A nanobody against a helical face of a phage holin

The surface that this nanobody covered on the phage holin from Holdemania was formed mainly by two helices and the tail of the chain. One helix presented a row of acidic side chains, the other carried lysines, and leucines from both made a nonpolar patch between them.

The target sequence: MLEFISTHIMEFGWTCIVGILAMLYKTIQKNFKKVLADNQNMKFGVQAVLHDRLIQKCTYIIQRGHVTTDDLDELEELNKPYKALGGNGTVKTALEKVKQLPLK

The starting nanobody: QVQLQESGGGLVQAGDSLRLSCAASGRSLGYYAVGWFRQAPGKEREFVAGISFSGGRTHYADFVKGRFTISRDNVKNTVYLQMNSLKPEDTAVYYCAAKKWSGDYDIEGDYDYWGQGTQVTVSS

This is the structural model for those sequences.
């Protein structure tokens, strides 16, 4: 009885350690996947807001018919994070139109 | 196409001040973000300071430590670098550079137009 218990204590202890590590691994993996998904949703959300703000500002400047140095600064500040988050498309086209306007 | 000419360099003593000027011709500097770079003998060119299109944003390299101030006057078509508390290690050729507005923000990045440089020498 005592020798049997002594012989199997290491197996039981090891099995418990492996089980705990497996549970921790799964928990970490699940939390990591959730962090990645939340990060992607935040990226797309911020990207969409920046896109809308950039288009609105460019449209206003184009309708006004001229650009100011403040406008150039503000567009740059918005476009830098927008591009870093993978933004493109119609914002690029709008910025090219602003680039052609006279400076006032 | 803008053309840049630096001036105001010279020989000074440690602790002195200098004001560098970058005069532009051919086009308004309002179309450009402007930066100052420097190159000491045997070293690579390094960023010193940059200023946004309106002048509302400025950036400085860490080694500046509040000693230099960049400013711009788009009416005079000129950018300035006020250098105070000069040290012998500030000895270099100082270059003015201009970057076309592209919608991208990278004040330390690639610049399109460069001046010929002005020598600043700081003796002990």
């Amino acid at each position: 009885m005592l020798e049997f218990i002594s012989t199997h204590i290491m197996e039981f202890g090891w099995t418990c350690i492996v089980g705990i590590l497996a549970m921790l691994y799964k928990t970490i993996q699940k939390n990591f996947k959730k962090v990645l998904a939340d990060n992607q949703n935040m990226k797309f959300g911020v990207q969409a807001v920046l896109h809308d703000r950039l288009i609105q500002k460019c449209t206003y400047i184009i309708q006004r018919g001229h650009v100011t140095t403040d406008d150039l600064d503000e567009l740059e500040e918005l476009n830098k994070p927008y591009k870093a988050l993978g933004g493109n498309g119609t914002v690029k086209t709008a910025l090219e139109k602003v680039k052609q306007l006279p400076l006032k | 196409q803008v053309q840049l000419q630096e001036s105001g360099g010279g020989l000074v003593q440690a602790g002195d001040s200098l004001r560098l000027s970058c005069a532009a011709s051919g086009r308004s500097l309002g179309y450009y973000a402007v930066g100052w770079f420097r190159q000491a003998p045997g070293k690579e060119r390094e960023f010193v300071a940059g200023i946004s299109f309106s002048g509302g944003r400025t950036h400085y390299a860490d080694f500046v430590k509040g000693r230099f101030t960049i400013s711009r006057d788009n009416v005079k078509n000129t950018v300035y670098l006020q250098m105070n508390s000069l040290k012998p290690e500030d000895t270099a050729v100082y270059y003015c550079a201009a970057k076309k507005w592209s919608g991208d923000y990278d004040i330390e990045g690639d610049y399109d137009y460069w001046g010929q440089g002005t020598q600043v020498t700081v003796s002990s």

Residues are numbered sequentially along each chain, without an antibody numbering scheme. All structures were computer models, and all effects on binding were predicted from them rather than measured.

At the start, S52, F53, S54 and R57 in the binder's CDR2 loop gathered around target D73 on the acidic helix. W101 in CDR3 lay on the leucine patch, and Y31 in CDR1 met target L103 in the tail. Each round mutated the best binder so far, called the parent.

The first round made Y105->F in CDR3, removing the hydroxyl from a tyrosine that rested against target E76 and K80. The mutation was predicted to improve binding and was kept. The phenylalanine had no lasting contact, but binder R27 and Y31 now engaged target K99, while some hydrogen bonds to the acidic helix disappeared. The benefit may have come from a shift in how the nanobody sat.

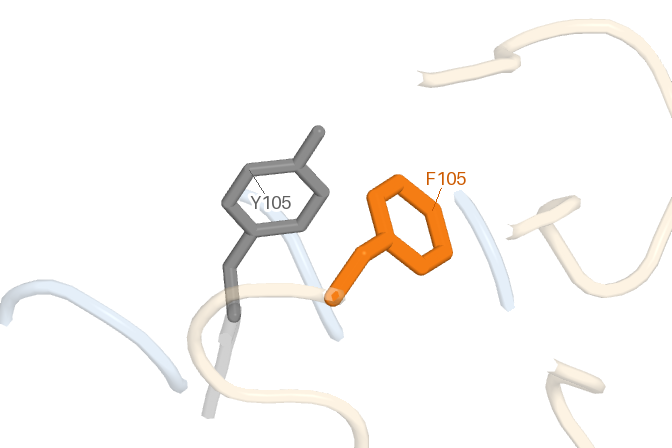
Y105->F with the old binder laid onto the new pose, the old side chain gray and the new orange; target residues, blue in close-ups, are too distant to be drawn here. Dashes in these pictures mark polar contacts in a single prediction; the text follows the consensus of the predictions, so the two can differ.

The second round combined S52->N, S54->R and G103->L. Both serines had hydrogen-bonded to target D73, and the CDR3 glycine had only grazed target E76 and K80. This variant underperformed badly in silico and was discarded. It could not be placed reliably on the target. Larger side chains may have crowded D73, although no single mutation could be blamed.

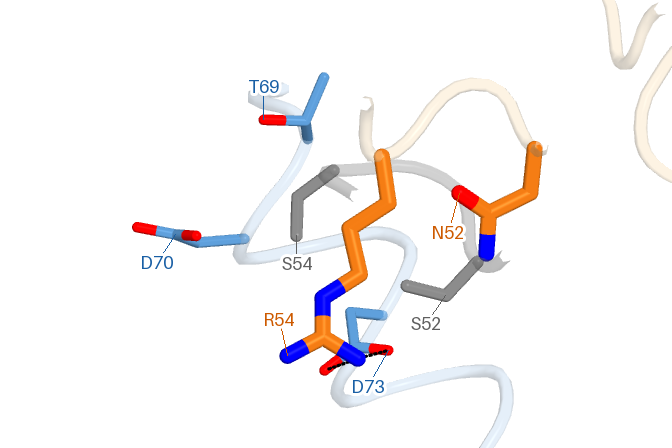
S54->R and S52->N with target T69, D70 and D73.

Next came K100->S, at a CDR3 position whose backbone hydrogen-bonded to target K99. The variant outperformed the parent in silico and replaced it. The backbone bond was unchanged, so the contacts did not explain the gain. Plausibly it helped to remove a long, positive side chain from beside a target lysine.

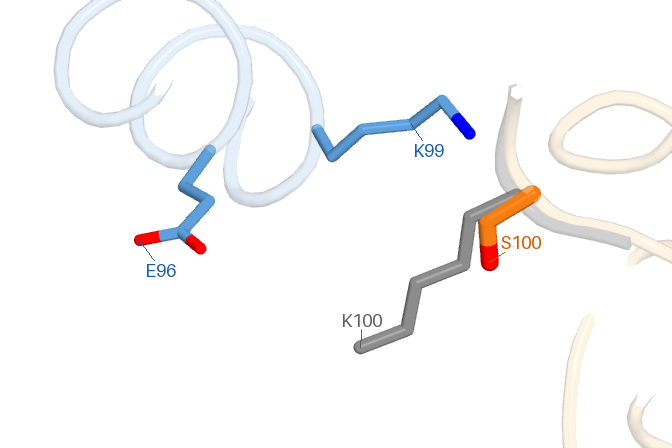
K100->S with target E96 and K99.

Round four tried F53->L. The CDR2 ring had spread across target T69, L72, D73 and E76. Replacing it was predicted to be very harmful, and phenylalanine stayed. Leucine preserved the backbone hydrogen bond to D73 but packed only against L72, which suggested that a smaller, branched side chain could not cover the helix as a flat ring did.

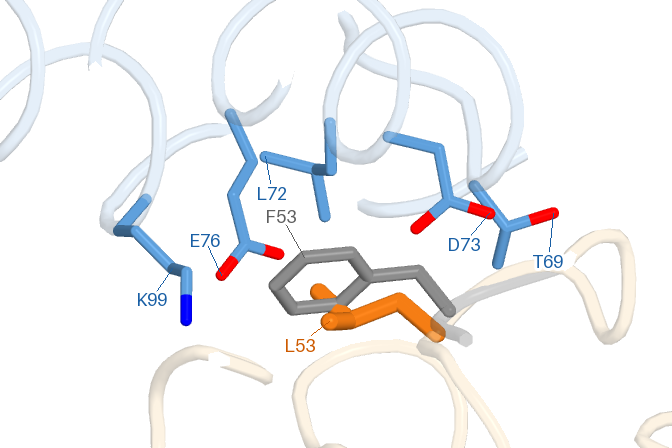
F53->L among target T69, L72, D73, E76 and K99.

In round five, S102->F replaced a CDR3 serine whose backbone bonded to target E76. The mutation was predicted to be harmless but no advance, so the parent stood. The new ring lay against target L72, L75, E76, L95 and K99. However, binder R27 and Y31 lost contacts with target K99, and binder F53 with target E76, so gains and losses may have cancelled.

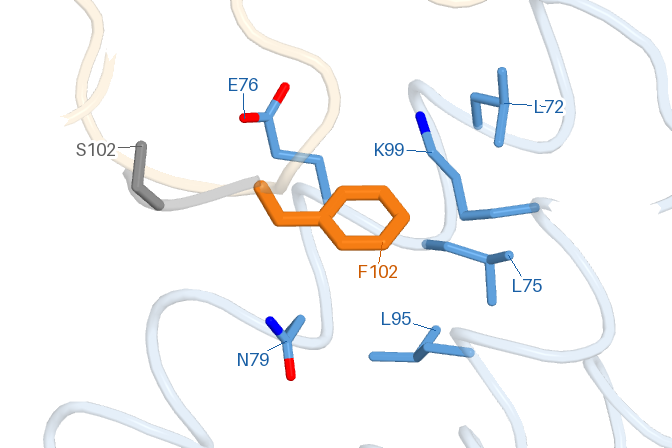
S102->F with target L72, L75, E76, N79, L95 and K99.

Round six made S100->R, at the serine whose backbone bonded to target K99. Arginine was predicted to impair binding severely and was dropped. No dependable bound arrangement emerged. Together with the earlier removal of lysine, this suggested that a long cation fitted poorly here, through bulk, repulsion from target K99, or both.

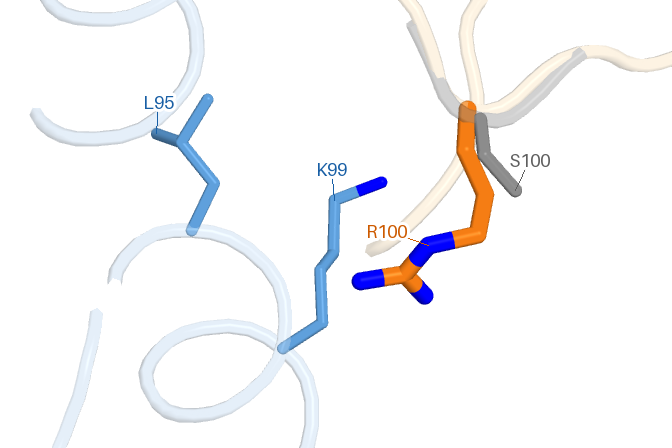
S100->R laid onto the earlier design's pose, with target L95 and K99.

The seventh round, D104->N, neutralized a CDR3 aspartate that formed a salt bridge with target K80. In silico the variant matched the parent, which was retained. Asparagine found no stable partner, so the bridge apparently contributed little, as is common for ion pairs exposed to water.

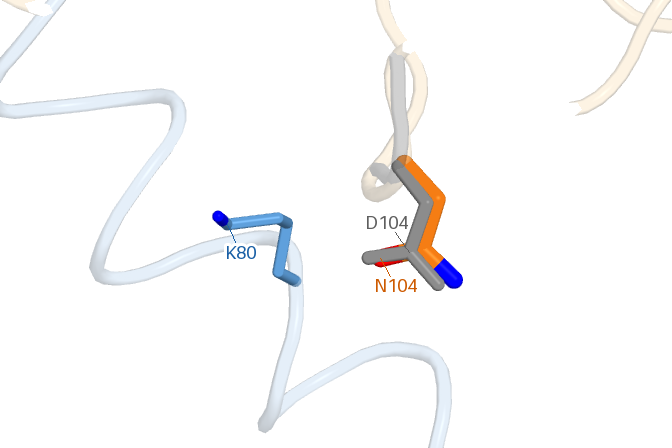
D104->N beside target K80.

Round eight introduced G30->L in CDR1, where glycine lay just within reach of target T69, L72 and L103. The variant underperformed by a wide margin in silico and was set aside. Leucine packed against target L103, and the contacts offered no clear cause for the decline. The loop may have needed glycine's small size or backbone freedom.

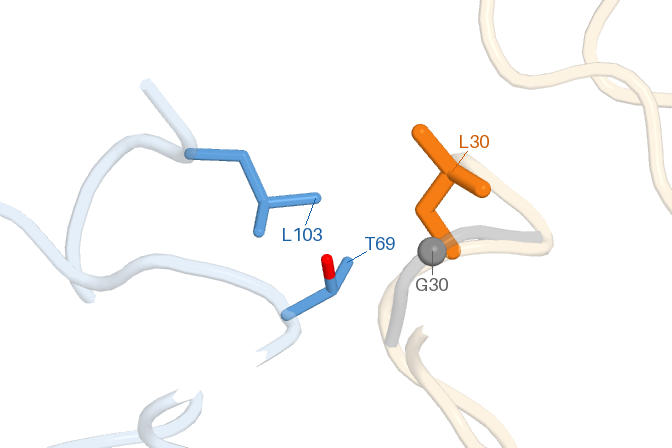
G30->L with target T69 and L103.

S52->T, S102->N and G103->L came together in round nine. In the parent, S52 hydrogen-bonded to target D73, the backbone of S102 bonded to target E76, and G103 skimmed target E76 and K80. The set was predicted to leave binding about unchanged and was not adopted. Threonine kept the bond to D73, presumably through its hydroxyl. Asparagine lost the backbone bond to E76, while leucine made one and leaned on E76 and K80. Tolerance of leucine here hinted that the second round's trouble had lain in CDR2.

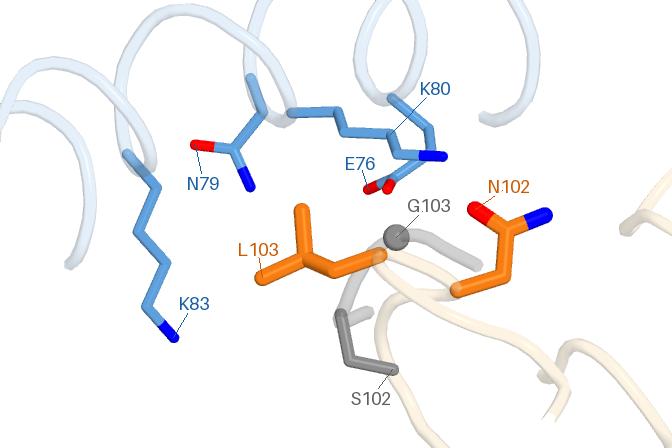
G103->L and S102->N with target E76, N79, K80 and K83.

The tenth round joined S52->V, W101->F and G103->N. It altered the serine bonded to target D73, the lightly touching glycine, and the tryptophan that covered target L72, L75, E76, L95 and K99. The combination was predicted to be very harmful and went no further. Modelling gave no trustworthy complex. Losing the hydroxyl and shrinking the ring were both plausible causes, but the three effects could not be separated.

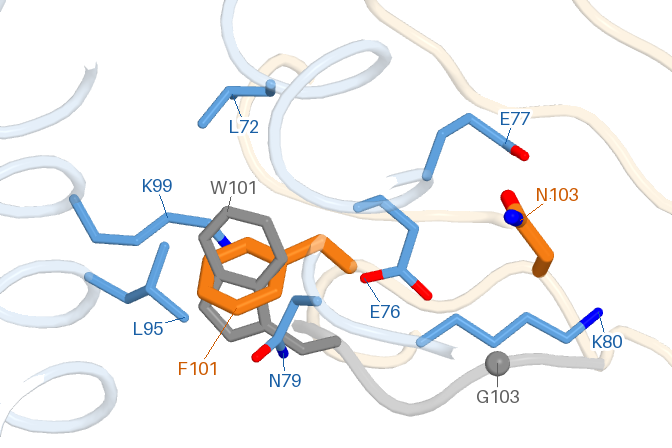
W101->F and G103->N laid onto the earlier design's pose, with target residues including L72, E76, K80, L95 and K99.

With F53->W, round eleven enlarged the ring lying on target T69, L72, D73 and E76. This was predicted to impair binding, and the parent remained. Tryptophan touched the same residues and kept the backbone bond, leaving the decline unexplained by contacts. Since leucine had also fared poorly, the site seemed to suit the particular size and shape of phenylalanine.

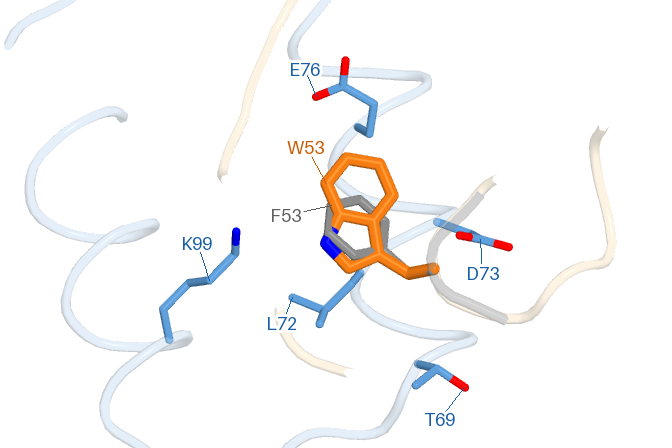
F53->W among target T69, L72, D73, E76 and K99.

Round twelve brought S52->T, S100->G and G109->E. The serines had bonded to target D73 and K99 respectively, while G109 in CDR3 had no regular partner. Together the mutations were predicted to be harmless, without benefit, and none was kept. Threonine now only brushed D73, glycine retained the backbone bond to K99, and glutamate made no lasting contact. Position 100 appeared to need little beyond its backbone.

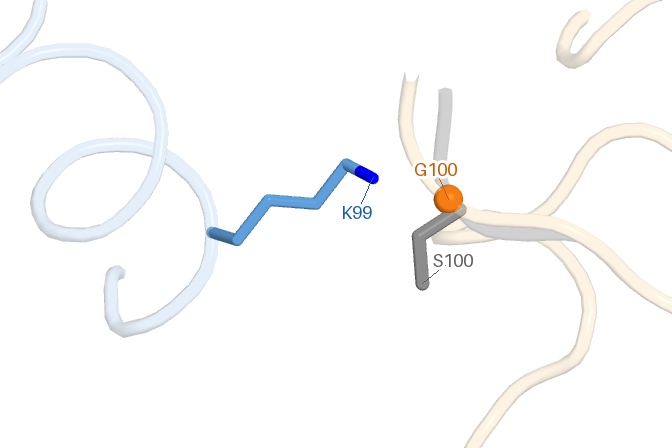
S100->G beside target K99.

In round thirteen, S52->R exchanged the serine bonded to target D73 for a positive residue. A large impairment of binding was predicted, and serine stayed. The variant had no convincing placement on the target. Although its charge complemented the acidic helix, arginine was probably too large for this position.

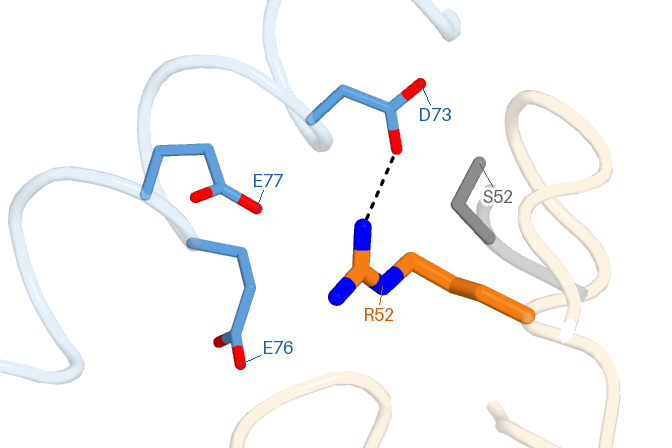
S52->R with target D73, E76 and E77.

Round fourteen combined R27->D, G56->K and S102->F, one in each CDR. R27 had hydrogen-bonded to the backbone of target K99, G56 had scarcely reached target D73, and the backbone of S102 had bonded to target E76. The trio was predicted to be helpful, and the variant became the parent. Aspartate made no steady contact, whereas lysine formed a salt bridge with target D70. Phenylalanine covered the leucine patch, and binder W101 gave up target L72 and L75 while gaining E96. Because S102->F alone had been neutral, the gain seemed to need at least one of its companions. The new bridge was a likely contributor but was never tested alone.

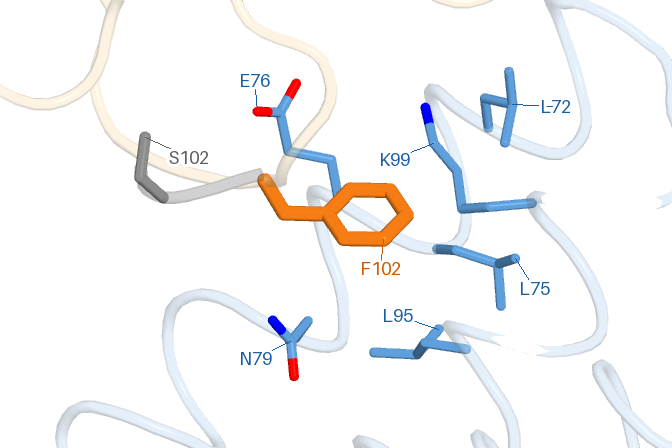
S102->F among target L72, L75, E76, N79, L95 and K99.

The fifteenth round made K56->G, S100->L and F102->S, replacing the lysine paired with target D70, the serine bonded to target K99 and the ring on the leucine patch. The result greatly underperformed the parent in silico and was rejected. The salt bridge vanished, binder W101 returned to target L72 and L75, and leucine kept the backbone bond. The two reversions may have undone the previous gain, and bulk at position 100 may have added a cost.

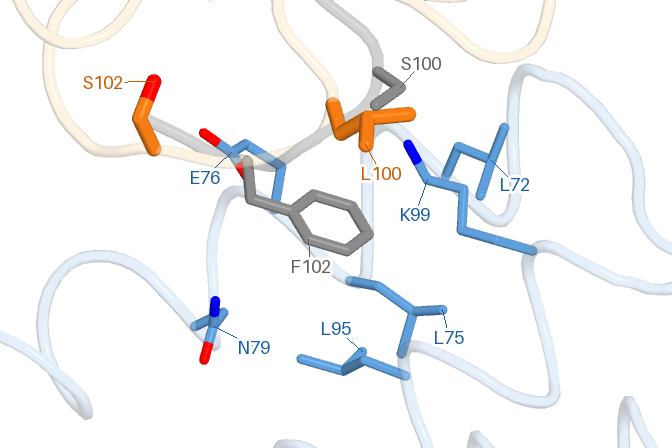
F102->S and S100->L with target L72, L75, E76, N79, L95 and K99.

Round sixteen tested W101->F alone, with the tryptophan now resting on target L95, E96 and K99. The mutation was predicted to be harmful and was not carried forward. Phenylalanine made only glancing contact with E96 and K99, and a new salt bridge from the binder's own K99 to target E76 did not compensate. The larger indole was probably needed to reach this helix.

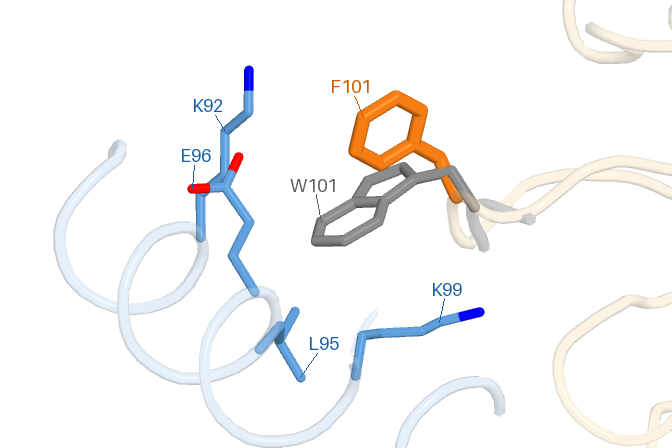
W101->F with target K92, L95, E96 and K99.

In round seventeen, R57->D reversed the charge of a CDR2 arginine that lay against target E77 and formed a salt bridge with it. The variant underperformed in silico, so arginine was retained. Aspartate sat close to target D73 and E77, where repulsion between like charges likely replaced attraction. Binder F102 also lost its packing against target L72 and K99.

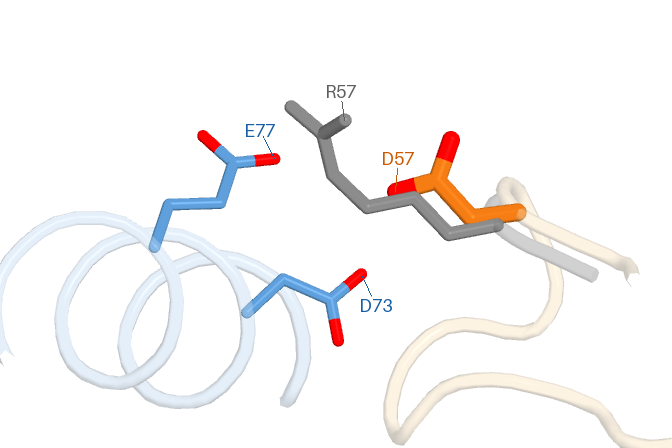
R57->D with target D73 and E77.

The best design overall came from round fourteen and carried R27->D, G56->K, K100->S, S102->F and Y105->F. It far outperformed the starting nanobody in silico, although confidence in its modelled interface was only moderate.

Its sequence: QVQLQESGGGLVQAGDSLRLSCAASGDSLGYYAVGWFRQAPGKEREFVAGISFSGKRTHYADFVKGRFTISRDNVKNTVYLQMNSLKPEDTAVYYCAAKSWFGDFDIEGDYDYWGQGTQVTVSS

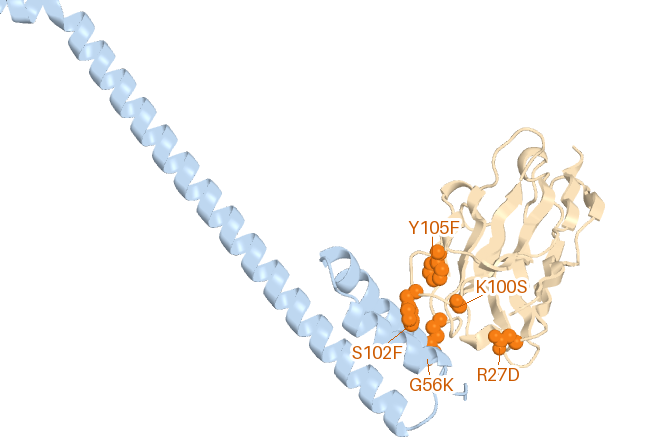
The whole final complex, with the target pale blue, the binder pale orange and side chains that differ from the start as orange spheres.

Along the target's acidic helix, the predictions favored small hydroxyl side chains at binder positions 52 and 54, bonded to target D73, with phenylalanine between them at 53. Positive residues suited the flanks, with arginine at 57 facing target E77 and, less certainly, lysine at 56 facing target D70. On the leucine patch and the neighboring helix they favored tryptophan at binder position 101, accompanied in the best design by a phenylalanine at 102 that gave no gain alone. Binder Y31 held the target's tail, and a small residue at 100 was enough for the backbone bond to target K99. Phenylalanine was preferred to tyrosine at 105, while the charge at 104 was dispensable. In the binder, the predictions argued against leucine in place of glycine at 30, arginine at 52, leucine or tryptophan at 53, an acid at 57, a long side chain at 100 and a smaller ring at 101.